The target is an allene oxide cyclase barrel-like domain-containing protein from Sporichthya.

Target sequence: MVTRRFTSAALAAGVATAVGVTLFTTGAQSAGAAVADDDLRGKALQDYTIDTGRSGPSVGDRYVFSERLFDEDNKRVGTLAATCDVTYVNRSSSGRVKNALSHCTGTFRLDDGQITVAGTITRTAKSAVLAITGGTGRYDDAAGEVALKFVNDKRTNYDFDFENKRGGTIVG

Starting binder: KFLEANPNVLMLYASLYSELKSKNLDSKDDIEKYSKKFAEFIKKHYSKDDDFDKKLQKFFDENL

Structure prediction before any mutation:
């Protein structure tokens, strides 16, 4: 497993093999090995707000957005397609929004398949952890978590912590 | 053209525009002026400060 602080564009292809621990492999290896951490860097691309007719964040607003995805070498490796729906807004007595919570889903579209994620994010969070809900192709057994770090208004870092179902908590 | 930003920041701008509208500061010139000020605030503080919520409320109080 590669322990990461995000310092460059990173798609770490570190999947430990059944033959041994390979911390810096550039090819995915055996299923059933230890969880591998992969990093992606997202740069905001397009967005649109679907407003439910009230000004400001309100329950039911939807944010539709996309990001370009880059690996640790700054190579473009895919696109994120995502939505967030506002599900809760906390207001002061004067009507000012104090907090807002959205439920977000996203699909990381990569060359070798897709990874889907879901979870909630508060409006002012610096980071969030979402569930990996599935995948296709190379990622058809994807499970685990993705950690989001909001670097600035345009950039988000994604640290994938895949749970290996064959080598996970059940296999002692 | 303008935001190319993550949804958290989109919600922050939605909050700004709501505040502007509630105070009748929603002319084209007002929106441009306050959006520029808010963009600088976002660059300085967003996802950098532990007390960002407090600073956000202070920004609204001091500018609106």
């Amino acid at each position: 497993m590669v322990t990461r602080r995000f310092t460059s564009a990173a798609l770490a292809a570190g999947v430990a093999t059944a033959v041994g621990v390979t911390l810096f492999t550039t090819g995915a290896q055996s299923a059933g090995a230890a969880v591998a951490d992969d990093d992606l860097r997202g740069k905001a691309l397009q967005d649109y707000t679907i407003d439910t007719g009230r000004s400001g964040p309100s329950v039911g607003d939807r944010y539709v957005f996309s990001e370009r995805l880059f690996d640790e070498d700054n190579k473009r490796v895919g696109t994120l397609a995502a939505t967030c729906d506002v599900t809760y807004v906390n207001r002061s007595s004067s009507g000012r929004v104090k907090n807002a919570l959205s439920h977000c889903t996203g699909t990381f579209r990569l060359d070798d398949g897709q990874i889907t994620v879901a979870g909630t994010i508060t409006r002012t969070a610096k980071s969030a952890v979402l569930a990996i809900t599935g995948g296709t192709g190379r990622y058809d057994d994807a499970a685990g978590e993705v950690a989001l770090k909001f670097v600035n208004d345009k950039r988000t870092n994604y640290d994938f912590d895949f749970e290996n179902k064959r080598g996970g908590t059940i296999v002692g | 053209k303008f935001l190319e930003a993550n949804p958290n920041v989109l919600m922050l701008y939605a909050s700004l525009y709501s505040e502007l509208k509630s105070k009748n500061l929603d002319s084209k010139d007002d929106i441009e002026k306050y959006s520029k000020k808010f963009a600088e605030f976002i660059k300085k503080h967003y996802s950098k400060d532990d007390d960002f919520d407090k600073k956000l409320q202070k920004f609204f109080d001091e500018n609106l």

Every structure and binding outcome here is a computed prediction, with no affinity measurement behind it.

## Candidate 1: position 4

True or false: E4S strengthens predicted binding.

Result: True, predicted binding improves, and this becomes the working design.

In the binder's N-terminal loop, E4 hydrogen-bonds to target D47 and K154 through its backbone only. Serine keeps those bonds, nestles against target A44 and L45, and bonds to the L45 backbone. A small, neutral side chain probably sits more easily near acidic D47.

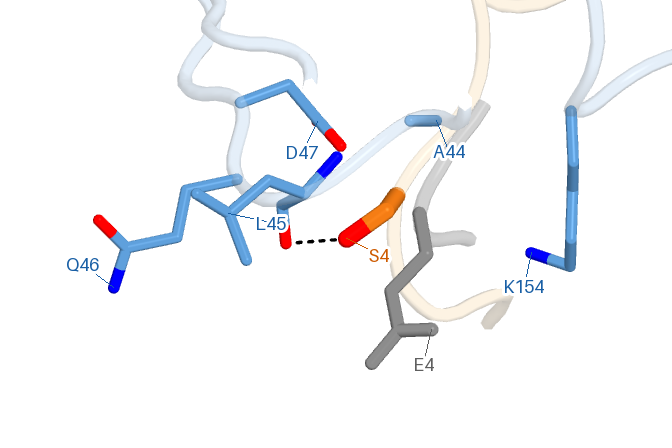
E4S near target A44, L45, D47 and K154, with the old side chain gray, the new one orange and target residues blue. Throughout, dashed lines are the polar contacts of just the one model drawn; only those that persist from model to model count as bonds in the text.

## Candidate 2: positions 14, 15 and 47

If we swap in A14M+S15E+S47L, does the modelled grip change?

Result: Yes, the binder is predicted to hold on better, and all three mutations carry forward.

On the first helix, M14 extends alanine's contact with target G56 and P57 to T49 and D51. E15 turns a hydrogen bond with target R123 into a salt bridge. In a binder loop, L47 gives up a hydrogen bond to the target's F150 backbone but reaches V151 and N152. Fuller coverage and charge pairing may both contribute.

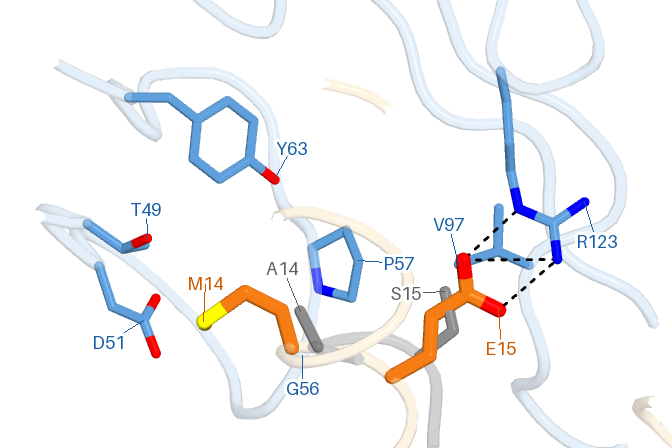
A14M and S15E with target T49, D51, G56, P57, V97 and R123.

## Candidate 3: positions 2, 3 and 10

Does F2D+L3V+L10A retain, exceed or fall short of the working design's predicted binding?

Result: It exceeds it in the model and becomes the working design.

F2 only grazes target D47, whereas D2 forms a salt bridge with target K154. V3 preserves leucine's contacts with target A44 through Q46. A10 leaves target D47 but still touches Y63, which gains hydrogen bonds from the backbone of binder A5 and N6. Trimming may let the loop settle, though no mutation is tested alone.

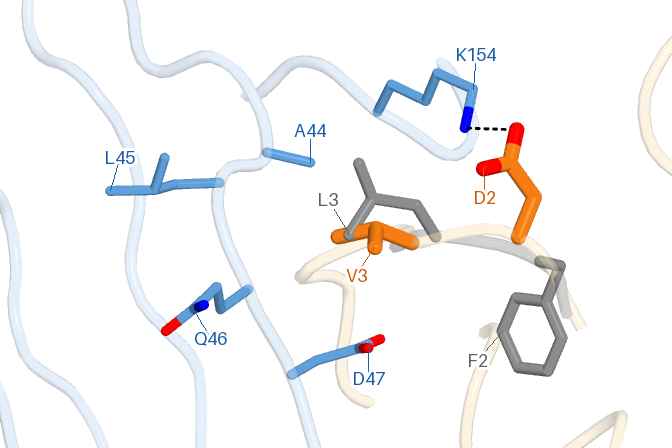
L3V and F2D with target A44, L45, Q46, D47 and K154.

## Candidate 4: positions 15, 21 and 46

Is E15Y+K21Q+Y46H an upgrade for predicted binding?

Result: No, it's a large predicted downgrade.

The binder cannot be placed reliably, so its new contacts are unknown. In the working design, E15 pairs with target R123, K21 skims target S55 and Y46 rests against target N152. Losing the salt bridge is one possible cause.

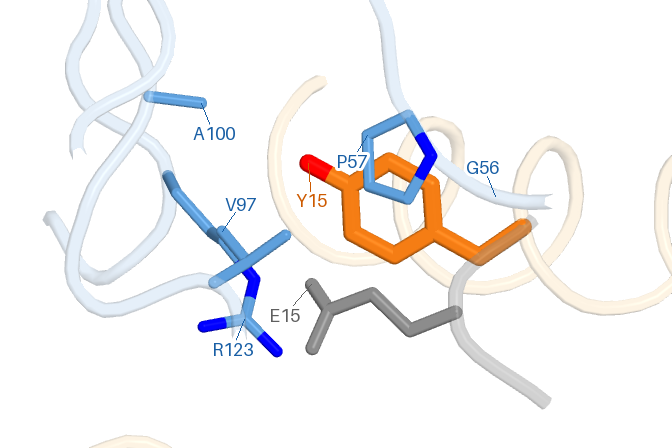
E15Y with target P57, V97, A100 and R123.

## Candidate 5: positions 9, 14 and 46

True or false: V9Y+M14H+Y46K tightens modelled binding.

Result: False; predicted binding weakens.

Y9 adds target N152 to valine's contact with D153. H14 keeps methionine's neighbors and hydrogen-bonds to target D51 and Y63. K46, however, loses tyrosine's contact with N152. The new hydrogen bonds may not repay the cost of burying polar groups, or the loss at 46 may dominate.

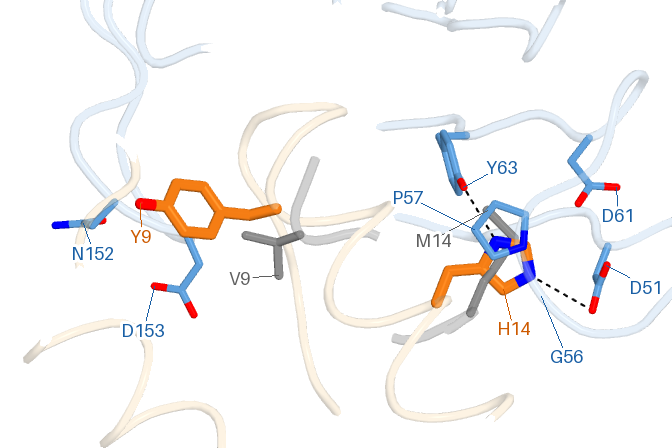
M14H and V9Y with target D51, P57, D61, Y63, N152 and D153.

## Candidate 6: position 14

With M14A swapped in, is the binder expected to hold on differently?

Result: Yes, its predicted hold loosens.

Methionine spans target T49, D51, G56, P57 and D61, while alanine reaches only P57. This single reversal suggests that covering the patch matters, and that M14 contributes to candidate 2's gain.

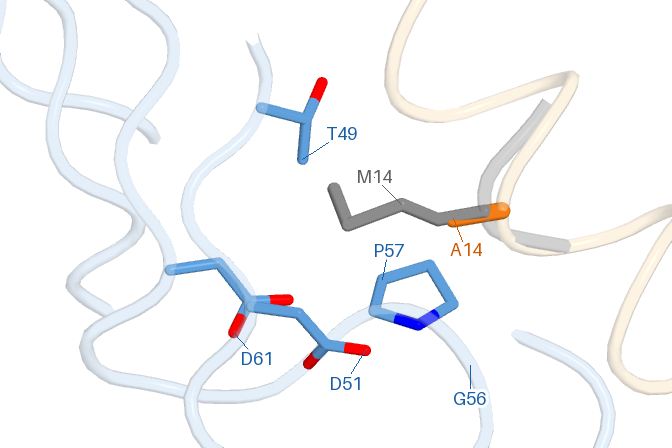
M14A with target T49, D51, G56, P57 and D61.

## Candidate 7: position 11

Does M11I match, beat or trail the working design in predicted binding?

Result: It roughly matches it in the model, so M11 stays.

Both helix side chains lie against target P57 and R123, and isoleucine trades target A100 for V86. Either hydrophobic shape seems to suit this spot. Binder K1 also loses its salt bridge to target D47, so that pairing may be dispensable.

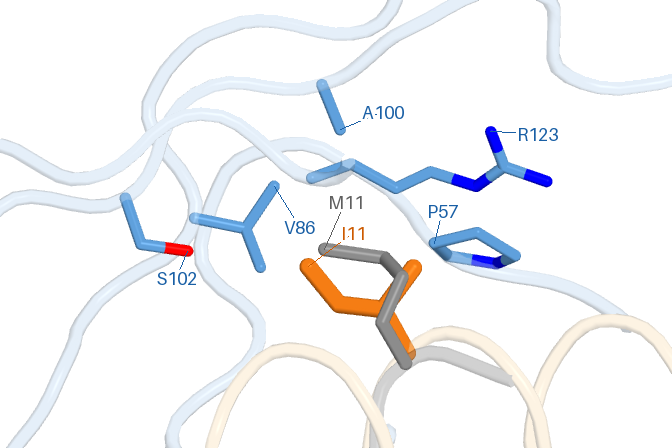
M11I with target P57, V86, A100 and R123.

## Candidate 8: positions 2, 4 and 14

Is D2S+S4I+M14K a step up for modelled binding?

Result: No, it's a predicted step down.

S2 reduces the salt bridge with target K154 to a hydrogen bond, and I4 lacks the hydroxyl that bonds to target D47. K14 gains salt bridges to target D51 and D61, yet the combination still loses. Charges pay to shed water, which may offset their pairing.

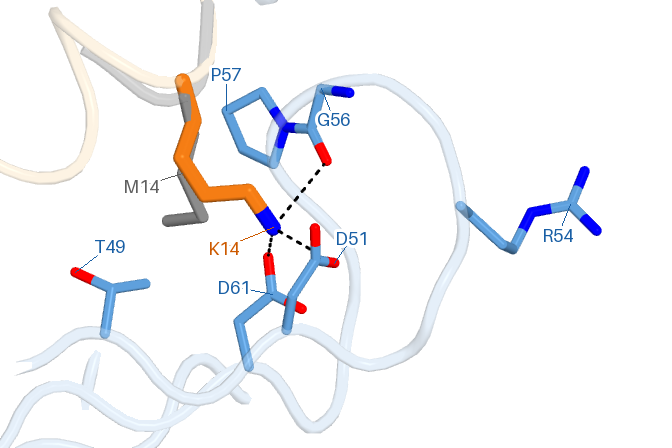
M14K with target T49, D51, G56, P57 and D61.

## Candidate 9: position 42

True or false: I42M improves predicted binding.

Result: False; modelled binding gets weaker.

On the second helix, I42 leans against target D153, while methionine finds no lasting partner. Binder N6 also loses its hydrogen bond to the target's N152 backbone. The stiffer, branched isoleucine may brace this part of the interface.

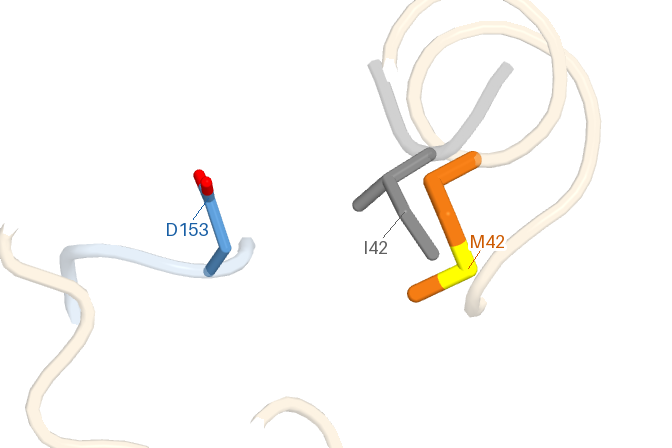
I42M with target D153.

## Candidate 10: positions 2, 9 and 11

Does swapping in D2E+V9P+M11A alter the predicted hold?

Result: Yes, the predicted hold is far weaker.

No trustworthy bound arrangement emerges. E2 keeps the charge that pairs with target K154, but proline could distort the first helix where V9 meets target D153. Alanine also removes the bulk that M11 sets against target P57, A100 and R123. The causes cannot be separated.

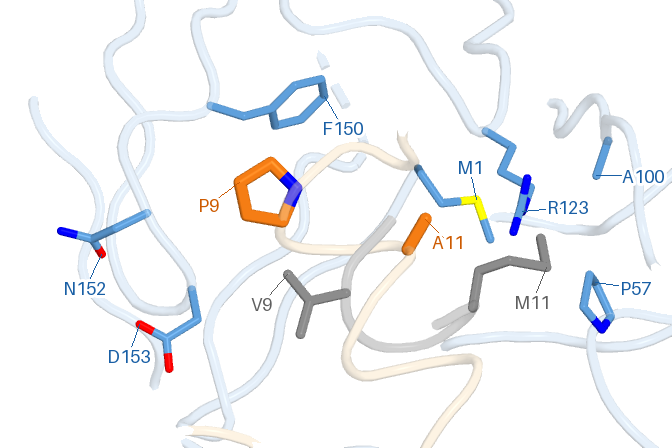
M11A and V9P with target P57, A100, R123 and D153.

## Candidate 11: positions 2, 4 and 6

Does D2Q+S4P+N6W retain, exceed or fall short of the working design's modelled binding?

Result: It is predicted to fall short.

W6 reaches a largely hydrophobic group of target residues, including F65, I121 and Y158, but gives up asparagine's hydrogen bonds to target Y63 and N152. Q2 loses the salt bridge to target K154, and P4 the hydrogen bonds to target D47. Burial apparently cannot replace this network, although tryptophan alone is untested.

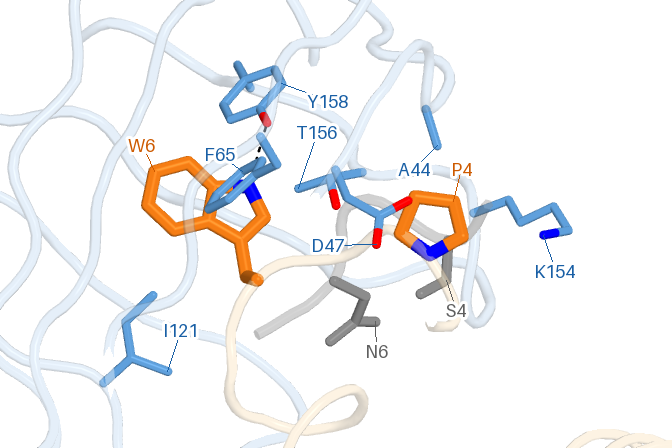
N6W and S4P with target D47, F65, I121, K154 and Y158.

## Candidate 12: positions 5, 46 and 49

Is A5T+Y46A+D49L a predicted upgrade?

Result: No, it's a large downgrade in the model.

The binder's placement is too uncertain to read new contacts. A5 normally tucks against target A44, F65 and E67, where threonine may be too bulky. Y46A removes the ring beside target N152, while D49 has only a faint contact with target K126 to lose.

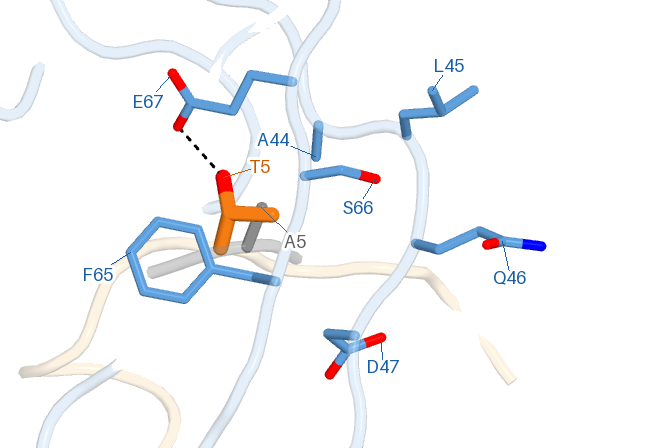
A5T with target A44, D47, F65 and E67.

## Candidate 13: position 8

True or false: N8Q strengthens modelled binding.

Result: False; predicted binding drops.

Near the start of the first helix, N8 hydrogen-bonds to the backbone of target T122, R123 and A125. Glutamine, one carbon longer, loses R123 and touches target F150 instead. Asparagine's length probably matches the backbone's spacing better.

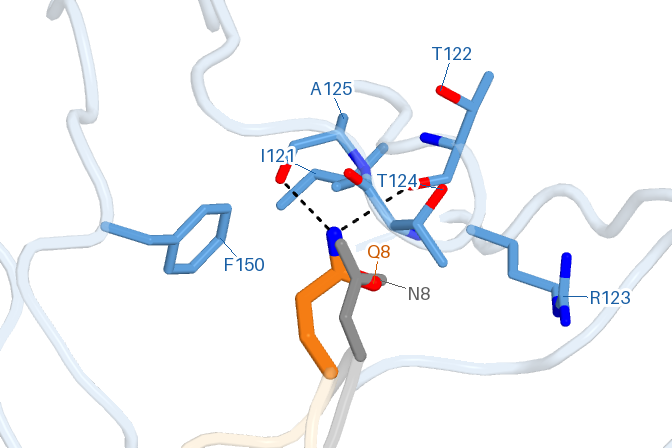
N8Q with target T122, R123, A125 and F150.

## Candidate 14: positions 7, 14 and 15

If we swap in P7I+M14L+E15S, does the modelled grip change?

Result: Yes, it is predicted to weaken greatly.

The binder shifts on the target. I7 loses proline's contact with target F65, L14 misses target D51 and D61, and S15 offers target R123 only a hydrogen bond. Thinner contacts along the first helix plausibly unsettle the whole fit.

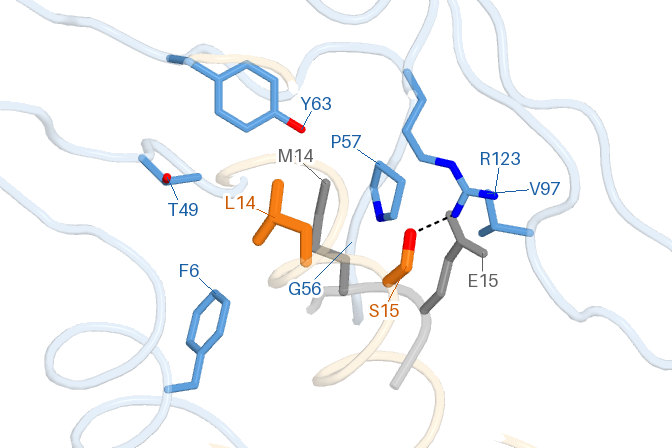
M14L and E15S with target T49, G56, P57, V97 and R123.

## Candidate 15: position 57

Does Q57D match, beat or trail the working design's predicted binding?

Result: It trails in the model.

On the third helix, aspartate converts a hydrogen bond with target R96 into a salt bridge, which does not explain the decline. Binder E19 and D61 already pair with R96, so more negative charge may be redundant. Binder N6 and N8 also lose bonds to the target backbone.

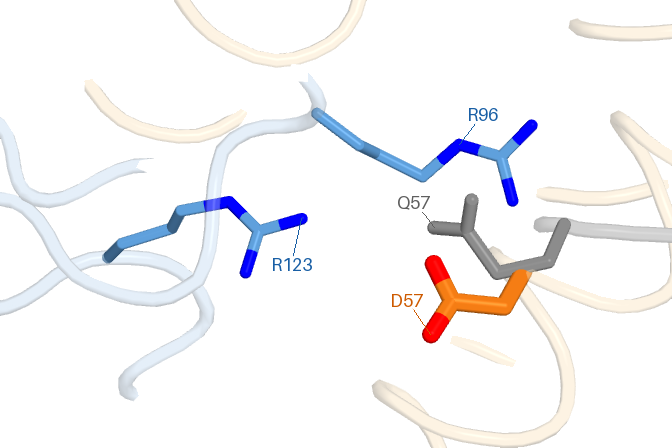
Q57D with target R96 and R123.

## Candidate 16: positions 4, 14 and 18

Is S4E+M14L+S18Q an upgrade for modelled binding?

Result: No, it's a predicted downgrade.

Q18 adds hydrogen bonds to target R91 and the G95 backbone, and L14 here keeps methionine's neighbors. E4 loses serine's bonds to target D47, and binder D2 separates from target K154. Candidate 1 makes the returning glutamate a likely contributor.

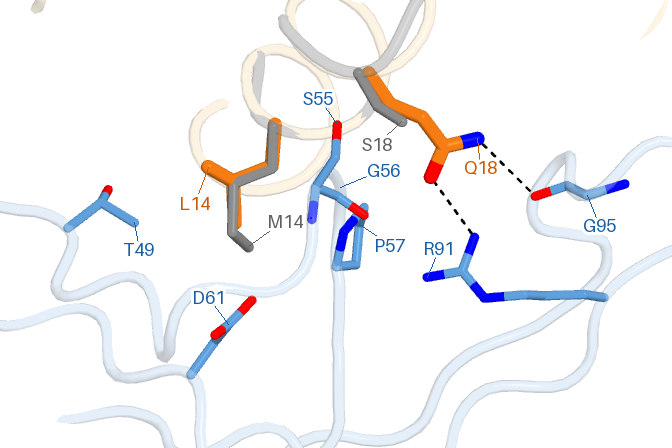
M14L and S18Q with target T49, S55, P57, D61, R91 and G95.

## What the target wants

The best design is candidate 3, carrying F2D+L3V+E4S+L10A+A14M+S15E+S47L. It has a confidently modelled interface and is predicted to bind far better than the starting binder.

Final binder: KDVSANPNVAMLYMELYSELKSKNLDSKDDIEKYSKKFAEFIKKHYLKDDDFDKKLQKFFDENL

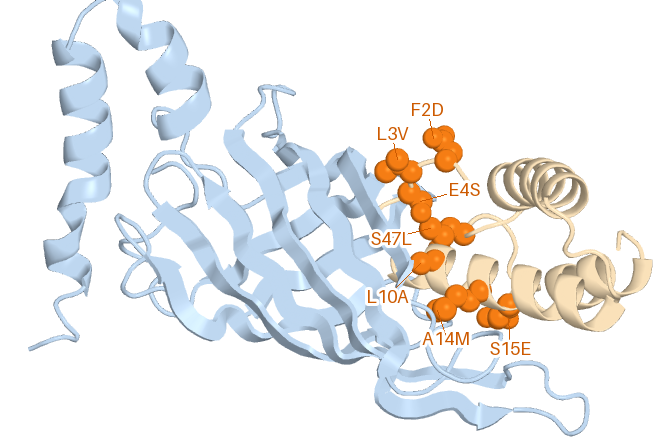
The final complex, with the target pale blue, the binder pale orange and side chains that differ from the start as orange spheres.

The predictions favor a compact N-terminal loop and first helix with precisely placed hydrogen bonds. Single mutations support binder S4 beside target D47, N8 along the target's 122–125 backbone, M14 across the patch around target P57, I42 against target D153 and neutral Q57 at target R96. Position 11 accepts methionine or isoleucine.

Evidence from combined mutations is less direct. It favors acidic binder D2 and E15 opposite target K154 and R123, small V3, A5 and A10, and retaining N6, P7 and V9. Y46 and L47 cover the target strand around N152, and every candidate replacing Y46 fares worse.

The predictions argue against lengthening N8, shrinking M14, or placing an acid at binder position 4 or 57. Extra salt bridges or buried bulk offer no assured gain when the existing hydrogen bonds are lost along the way.